Nanobody variants against a Streptomyces SCP domain-containing protein

The starting design was a 126-residue nanobody (VHH) for which the model found no reliable placement on the target, an SCP domain-containing protein from Streptomyces. All structures and outcomes described here are predictions from a structural model, plausible but not checked by experiment.

Target sequence: MTADSKLAQLAEDFSEDMSLRQFFDHINPDGDSPWERAESAGILDLGGENIARGQSDAQSVMDSWMNSSGHRANILNCSFKRLGVGAHFGDGGPWWTQDFGY

Starting design: EVQLVESGGGLVQPGGSLRLSCAASGRGYRINYMAWYRQAPGKGRELVAGITRRGSTEYADSVKGRFTISRDNAKNTLYLQMNSLRPEDTAVYYCVARAYSLDDDDSPSTAAAEYWGQGTLVTVSS

The two are predicted to dock like this:
């Protein structure tokens, strides 16, 4: 799996949005799914998304994701070839997003 | 589960046209991306064209200007208009959908599952 800067920017922007608008959901307050957000950023091949809130560093969030069956399934999905991770350290955070591409 | 049924394949002369259709069915899912892939004899599957739910498209270089992908979201139907067909377009054409469950809204993870149709044969030959 290869790091992708566009997916990282997408993830960071979403982490920021969750902080600024104070929501924790894959669907933003405008009704956009991860796939609609990706499309707006020029990404047509988003495969999945993990989010987390409150973990203080990347190792902690990765440990939490690997101990969750749904999050772990995304991380271990062999069809996903690209990933990006973003964080935002704001009110109610830190906020973490991990986006996967084919 | 999403079910995909292709139609519209057949035999056509070089320079001719065909229109492929793919009907998608399944409750509780949103299809966020649909595509046509093709597989020629002895070759791997390759992307021909893809389209998102909002209408953004992508095409393989070999078909640009000749093929048009379109989608009717109300009918969950995908189309491929194939014009100026060449013998090298001969392949089995597969409808592919990526869809996620509408009932998965309280999970902090989400992923699209990928579904494939049975394929429809297109033969371009004199």
């Amino acid at each position: 799996m290869t790091a992708d800067s566009k997916l990282a920017q997408l993830a960071e922007d979403f982490s920021e949005d969750m902080s600024l608008r104070q929501f924790f959901d894959h669907i933003n307050p405008d009704g956009d799914s991860p796939w609609e957000r990706a499309e707006s950023a020029g990404i047509l091949d988003l495969g999945g998304e993990n989010i987390a809130r409150g973990q203080s560093d990347a190792q902690s969030v990765m440990d939490s994701w690997m101990n969750s069956s749904g999050h772990r399934a995304n991380i271990l999905n062999c069809s996903f070839k690209r990933l990006g991770v973003g964080a935002h350290f704001g009110d109610g955070g830190p906020w973490w997003t991990q986006d996967f591409g084919y | 589960e999403v079910q995909l049924v292709e139609s519209g394949g057949g035999l056509v002369q070089p320079g001719g046209s065909l229109r492929l259709s793919c009907a998608a069915s399944g409750r509780g899912y949103r299809i966020n991306y649909m595509a046509w892939y093709r597989q020629a004899p002895g070759k791997g599957r390759e992307l021909v064209a893809g389209i998102t739910r909002r209408g953004s498209t992508e095409y393989a270089d070999s078909v640009k200007g000749r093929f048009t992908i379109s989608r009717d979201n109300a009918k969950n139907t995908l189309y491929l208009q194939m014009n100026s067909l060449r013998p090298e377009d001969t392949a089995v054409y597969y409808c592919v959908a990526r869809a996620y469950s509408l009932d998965d809204d309280d999970s902090p993870s989400t992923a699209a599952a990928e579904y494939w149709g049975q394929g429809t044969l297109v033969t371009v030959s004199s």

Residues are numbered sequentially along each chain, without an antibody numbering scheme. Every change was made in the binder, and each step was compared with the best design so far.

Step 1, R98Y in CDR3, was predicted to be deleterious. It exchanged a positively charged side chain for an aromatic one, but neither version had a dependable pose, so no contact could explain the result. The starting design was kept.

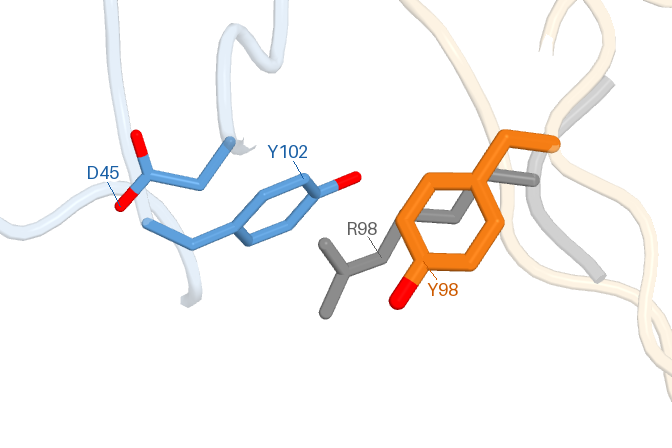
R98Y with the target's Asp45 and Tyr102, with the old side chain in gray, the new one in orange and target residues in blue. Throughout, dashed lines are the polar contacts of just the one model drawn; the text counts only contacts that most of the models share.

Step 2, D105E in CDR3, was computed to be neutral. The acidic side chain grew by a methylene group, and the binder's placement stayed uncertain. The change was not retained.

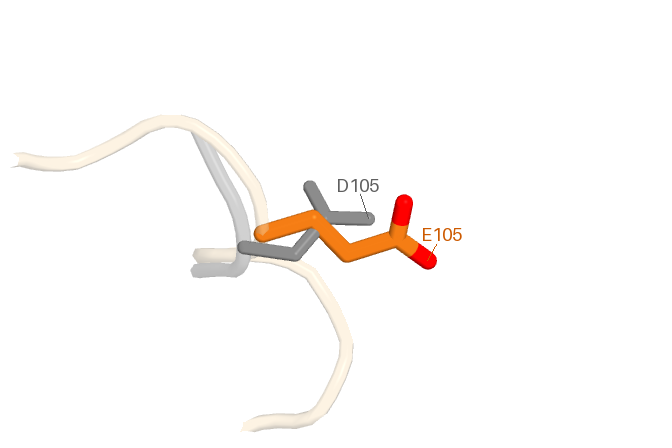
D105E, with no target residue near enough to be drawn.

Step 3, G55H in CDR2, left the design about as likely to bind, by the model. Putting an imidazole side chain on a flexible glycine position did not settle the pose, and Gly55 stayed.

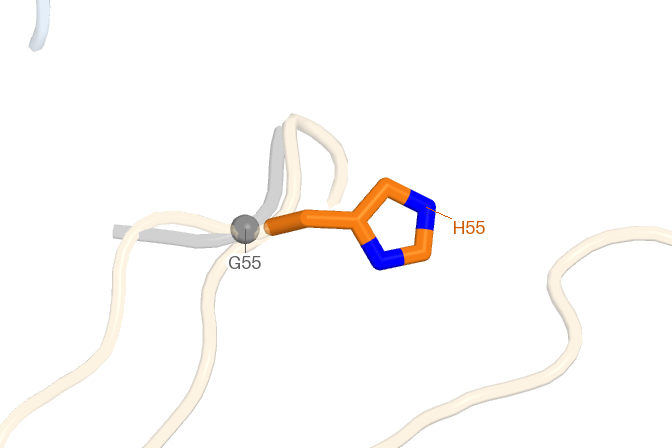
G55H, with no target residue within drawing range.

Step 4, A111G in CDR3, was predicted to be neutral. Removing the methyl group left the binder without a well-defined position, as before, and the starting design remained the best so far.

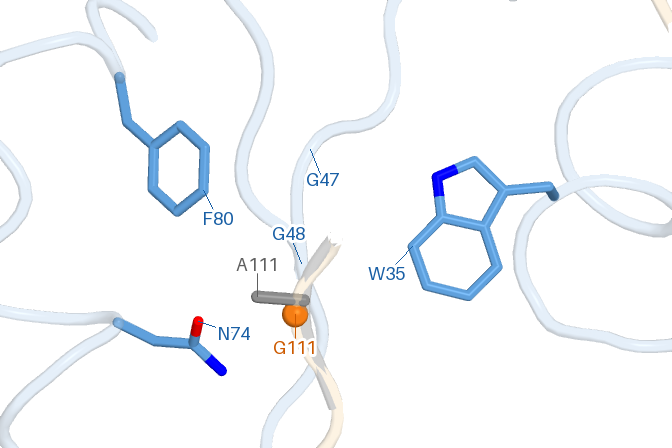
A111G with the target's Trp35, Gly47, Gly48, Asn74 and Phe80.

Step 5, A112T in CDR3, was predicted to be strongly beneficial. The binder now had a definite pose. Its Thr112 rested against the target's Trp35 and paired backbone to backbone with Gly47, in a target strand. The threonine side chain also hydrogen-bonded to the Gly47 backbone, and both its side chain and backbone bonded to the target's Tyr102. Threonine favors an extended backbone and offers a methyl group for packing beside a hydroxyl that alanine lacks, which probably suited this meeting of strand edge and aromatic rings. A112T was carried forward.

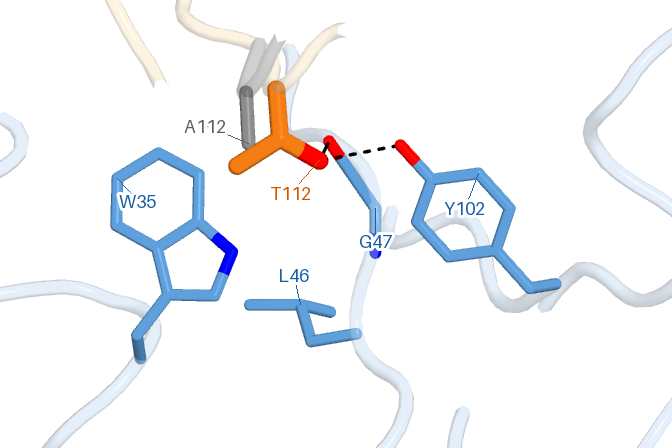
A112T with the target's Trp35, Leu46, Gly47 and Tyr102.

Step 6, E114L in CDR3, made the design much less likely to bind, by the model. The binder's Glu114 had lain against the target's Tyr102, and with leucine the complex could no longer be placed reliably. Leucine can also pack against a ring, so that contact alone did not explain the loss; the carboxylate may have helped the loop keep its shape. Glu114 was kept.

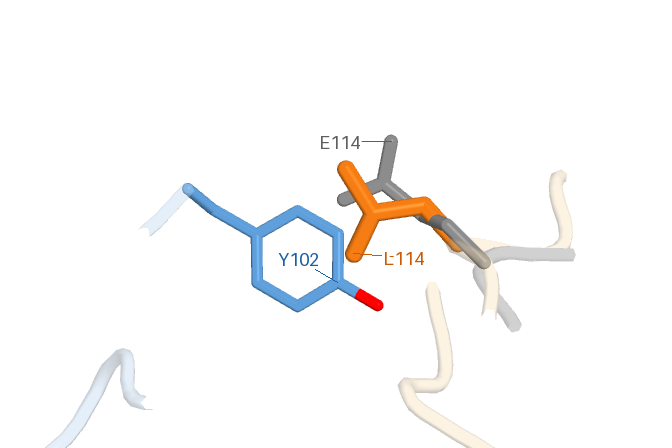
E114L with the target's Tyr102, the variant laid onto the earlier design's pose.

Step 7, N32P in CDR1, was computed to be highly favorable. Both asparagine and proline contacted the target's Trp35, and elsewhere the binder's Thr52 lost its contact with the target's Leu44. The contacts therefore said little about so large a gain. Plausibly, the nonpolar proline ring suited the indole better than an amide did, while also stiffening CDR1. N32P joined A112T in the best design so far.

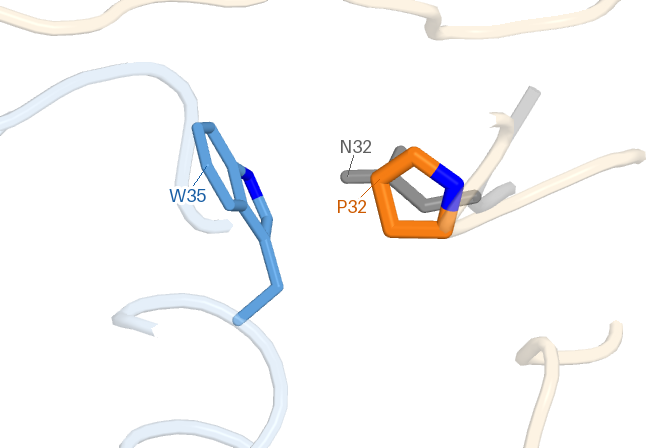
N32P with the target's Trp35.

Step 8 combined T57L in CDR2 with T112L in CDR3 and was predicted to be strongly deleterious. Binder position 57 only grazed the target's Leu44 with either side chain, while the neighboring Ser56 gained a contact with it. Leu112 kept the packing on the target's Trp35 and the backbone pairing with Gly47, but lost the side-chain bond to Gly47 and the bonds to Tyr102. The missing hydroxyl was the likelier cause, although the two changes were not tested separately. Neither was kept.

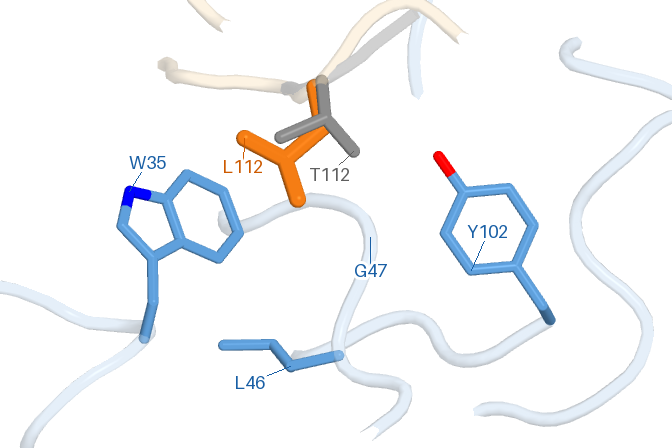
T112L with the target's Trp35, Leu46, Gly47 and Tyr102.

Step 9, T110N in CDR3, was computed to be highly unfavorable. The binder's Thr110 had nestled against the target's His26 and Trp35, with its backbone bonded to the backbone of Glu49 and to Asn74. Asn110 made only a backbone hydrogen bond to His26, and the pose shifted. The binder's Pro108 lost its backbone bonds to the target's Ile51 and His71, and its Ser109 came away from the target's Gly70. A more polar side chain without threonine's beta branch probably packed less well and held this stretch less firmly along the target strand. Thr110 stayed.

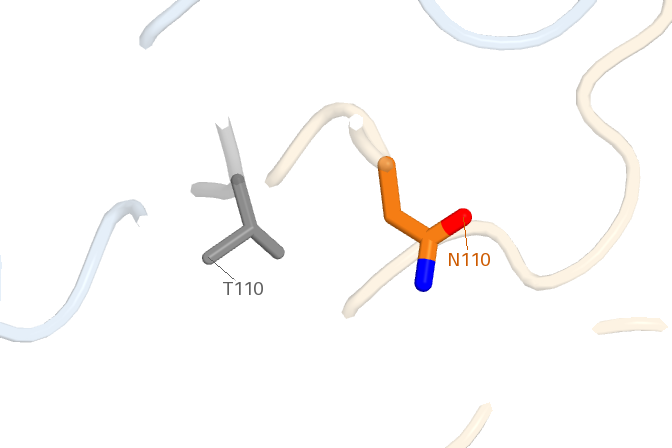
T110N, the old binder laid onto the new pose, with no target residue close enough to be drawn.

Step 10 paired P32N in CDR1 with S109R in CDR3, and by the model the result was far less likely to bind. Asn32 still touched the target's Trp35. The binder's Ser109 had fitted against the target's Gly70 and His71, with a backbone bond to His26, whereas Arg109 found no lasting contact. The adjacent Pro108 lost its backbone bond to Ile51 and its hold on His71, while the binder's Thr52 and Ser56 gained contacts with the target's Leu44. Arginine may have been too large to lie so close to the target helix, but undoing the favorable Pro32 could itself account for much of the loss. Both changes were dropped.

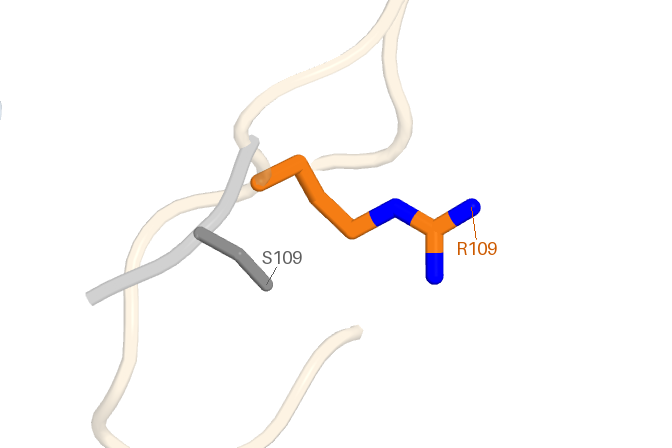
S109R, the old binder laid onto the new pose, with no target residue within drawing range.

Step 11, T112F, was predicted to be strongly deleterious. The hydrogen bonds from Thr112 to the target's Gly47 and Tyr102 disappeared, and the binder took a different pose. Phe112 lay against the target's His26, Pro34 and Trp35, with backbone bonds to Glu49 and Asn74, roughly where the binder's Thr110 had been. This suggested that the ring did not fit the threonine's site and that the loop had slipped along the strand. Thr112 was retained.

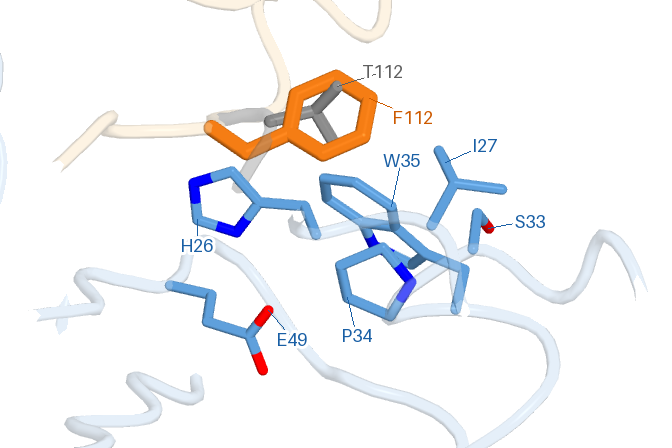
T112F with the target's His26, Ile27, Ser33, Pro34, Trp35 and Glu49, the old binder laid onto the new pose.

Step 12 applied R98Y to the design carrying Pro32 and Thr112, and it was computed to be highly unfavorable. Arginine and tyrosine both leaned on the target's Tyr102, and the binder's Tyr33 and Thr52 gained contacts with the target's Leu44. These contacts did not explain the drop. Arginine's positive charge may have suited this acidic target, or the side chain may have supported the base of CDR3; either would also fit step 1. Arg98 stayed.

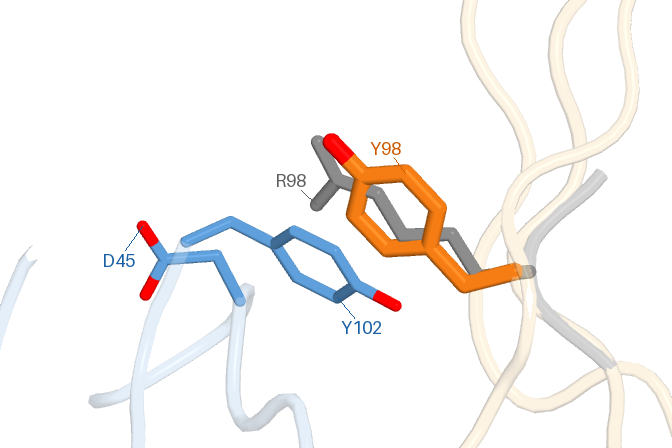
R98Y with the target's Asp45 and Tyr102.

Step 13, T52F in CDR2 together with Y100W in CDR3, made binding much less likely, by the model. The binder's Thr52 had touched and hydrogen-bonded to the target's Glu39, and its Tyr100 had rested on the target's Trp35. The variant had no trustworthy pose. Phenylalanine cannot supply that hydrogen bond, and both changes added bulk beside the same target helix, so either or both could have been responsible. Neither was carried forward.

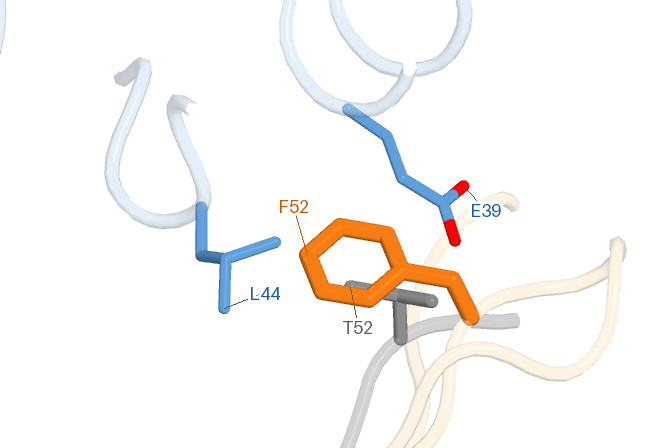
T52F with the target's Glu39 and Leu44.

Step 14, T112M, was predicted to be strongly deleterious. As with phenylalanine, the pose changed and the bonds to the target's Gly47 and Tyr102 were lost. Met112 sat among the target's His26, Pro34 and Trp35, with backbone bonds to His26, Glu49 and Asn74. Even a flexible nonpolar side chain apparently could not stand in for the compact, hydrogen-bonding threonine, which was kept.

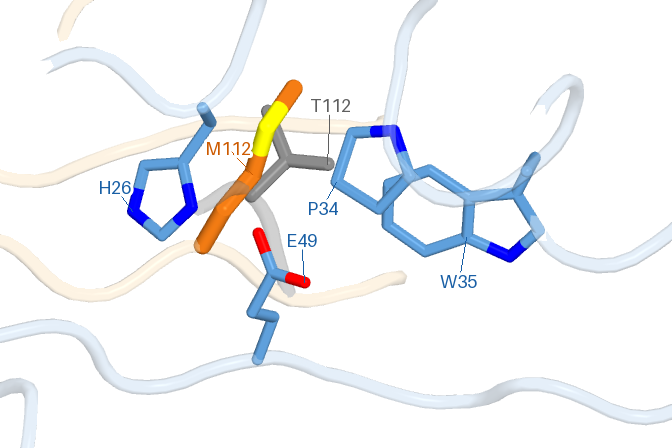
T112M with the target's His26, Pro34, Trp35 and Glu49, the old binder laid onto the new pose.

Step 15, T52N in CDR2, was computed to be unfavorable. Asn52 touched the target's Leu44 and gave up threonine's packing and hydrogen bond with Glu39. The binder's Ser56 also lost its hold on Glu39, and its Arg54 no longer lay against the target's Glu36. Asparagine can donate hydrogen bonds, but its different reach and shape seemed to disturb the way CDR2 met this acidic helix. Thr52 stayed.

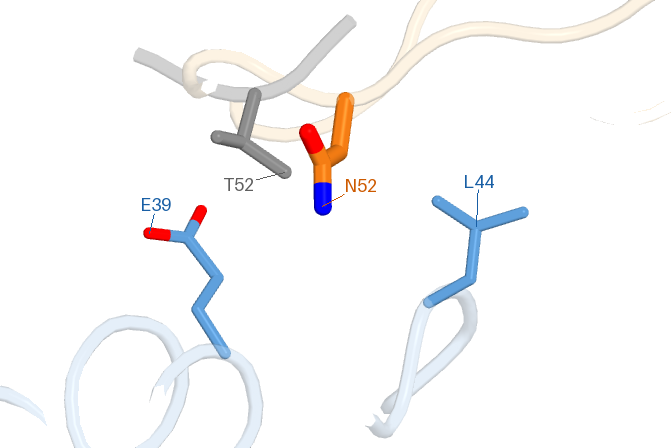
T52N with the target's Glu39 and Leu44.

Step 16 combined T110I and A113I, both in CDR3, and was predicted to be beneficial. Ile110 preserved the packing on the target's His26 and Trp35 and the backbone bonds to Glu49 and Asn74, and it added packing against Glu49. Binder position 113 only brushed the target's Tyr102, before and after. Isoleucine keeps threonine's beta branch and adds nonpolar surface, which made position 110 the likelier source of the gain and fitted the result with asparagine, though no variant separated the two changes. Both were kept.

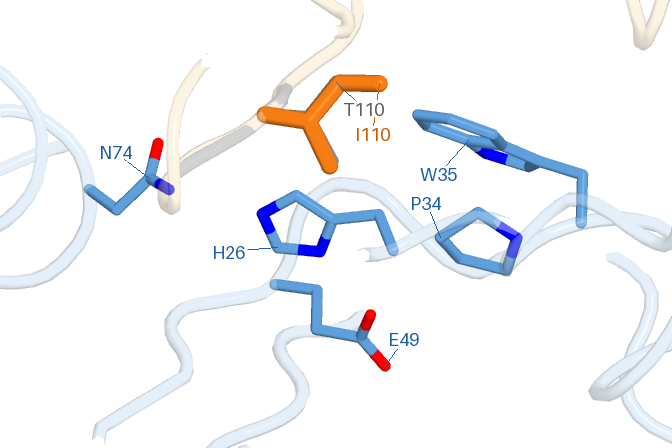
T110I with the target's His26, Pro34, Trp35, Glu49 and Asn74.

The best design overall carried N32P, T110I, A112T and A113I. By the model, it was far more likely to bind than the starting design, and its interface was predicted with confidence.

Final design: EVQLVESGGGLVQPGGSLRLSCAASGRGYRIPYMAWYRQAPGKGRELVAGITRRGSTEYADSVKGRFTISRDNAKNTLYLQMNSLRPEDTAVYYCVARAYSLDDDDSPSIATIEYWGQGTLVTVSS

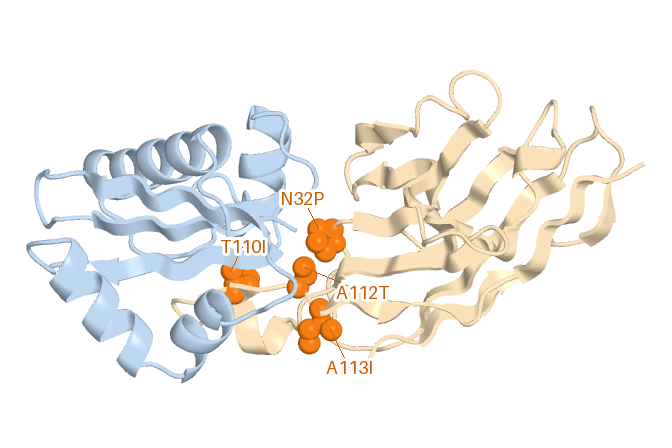
The whole final complex, with the target in pale blue, the binder in pale orange and the side chains that differ from the start as orange spheres.

Against this target, the predictions favored a CDR3 that ran along the strand from Gly47 to Ile51, with the binder's Pro108, Ile110 and Thr112 pairing through their backbones with the target's Ile51, Glu49 and Gly47, respectively. Position 112 did best with a small, branched side chain bearing a hydroxyl. Position 110 appeared to suit a beta-branched residue, preferably nonpolar, and a small serine at 109 fitted against the target's Gly70 and His71. The target's Trp35 was the center of the packing, met by the binder's Pro32, Tyr100, Ile110 and Thr112, with proline much preferred to asparagine at 32. In CDR2, the hydroxyls of Thr52 and Ser56 bonded to the target's Glu39, while Arg54 formed a salt bridge with it and a hydrogen bond to the target's Ser40. The binder's Arg98 and Glu114, near the target's Tyr102, were best left unchanged.

The predictions disfavored large nonpolar side chains at binder position 112, asparagine at 52 or 110, tyrosine at 98 and leucine at 114. Arginine at 109, leucine at 57, phenylalanine at 52 and tryptophan at 100 were also suspect, though each was seen only alongside another change. New contacts with the target's Leu44 never made up for losses elsewhere. Added nonpolar bulk was favored only when the strand pairing and the hydrogen bonds around it stayed intact.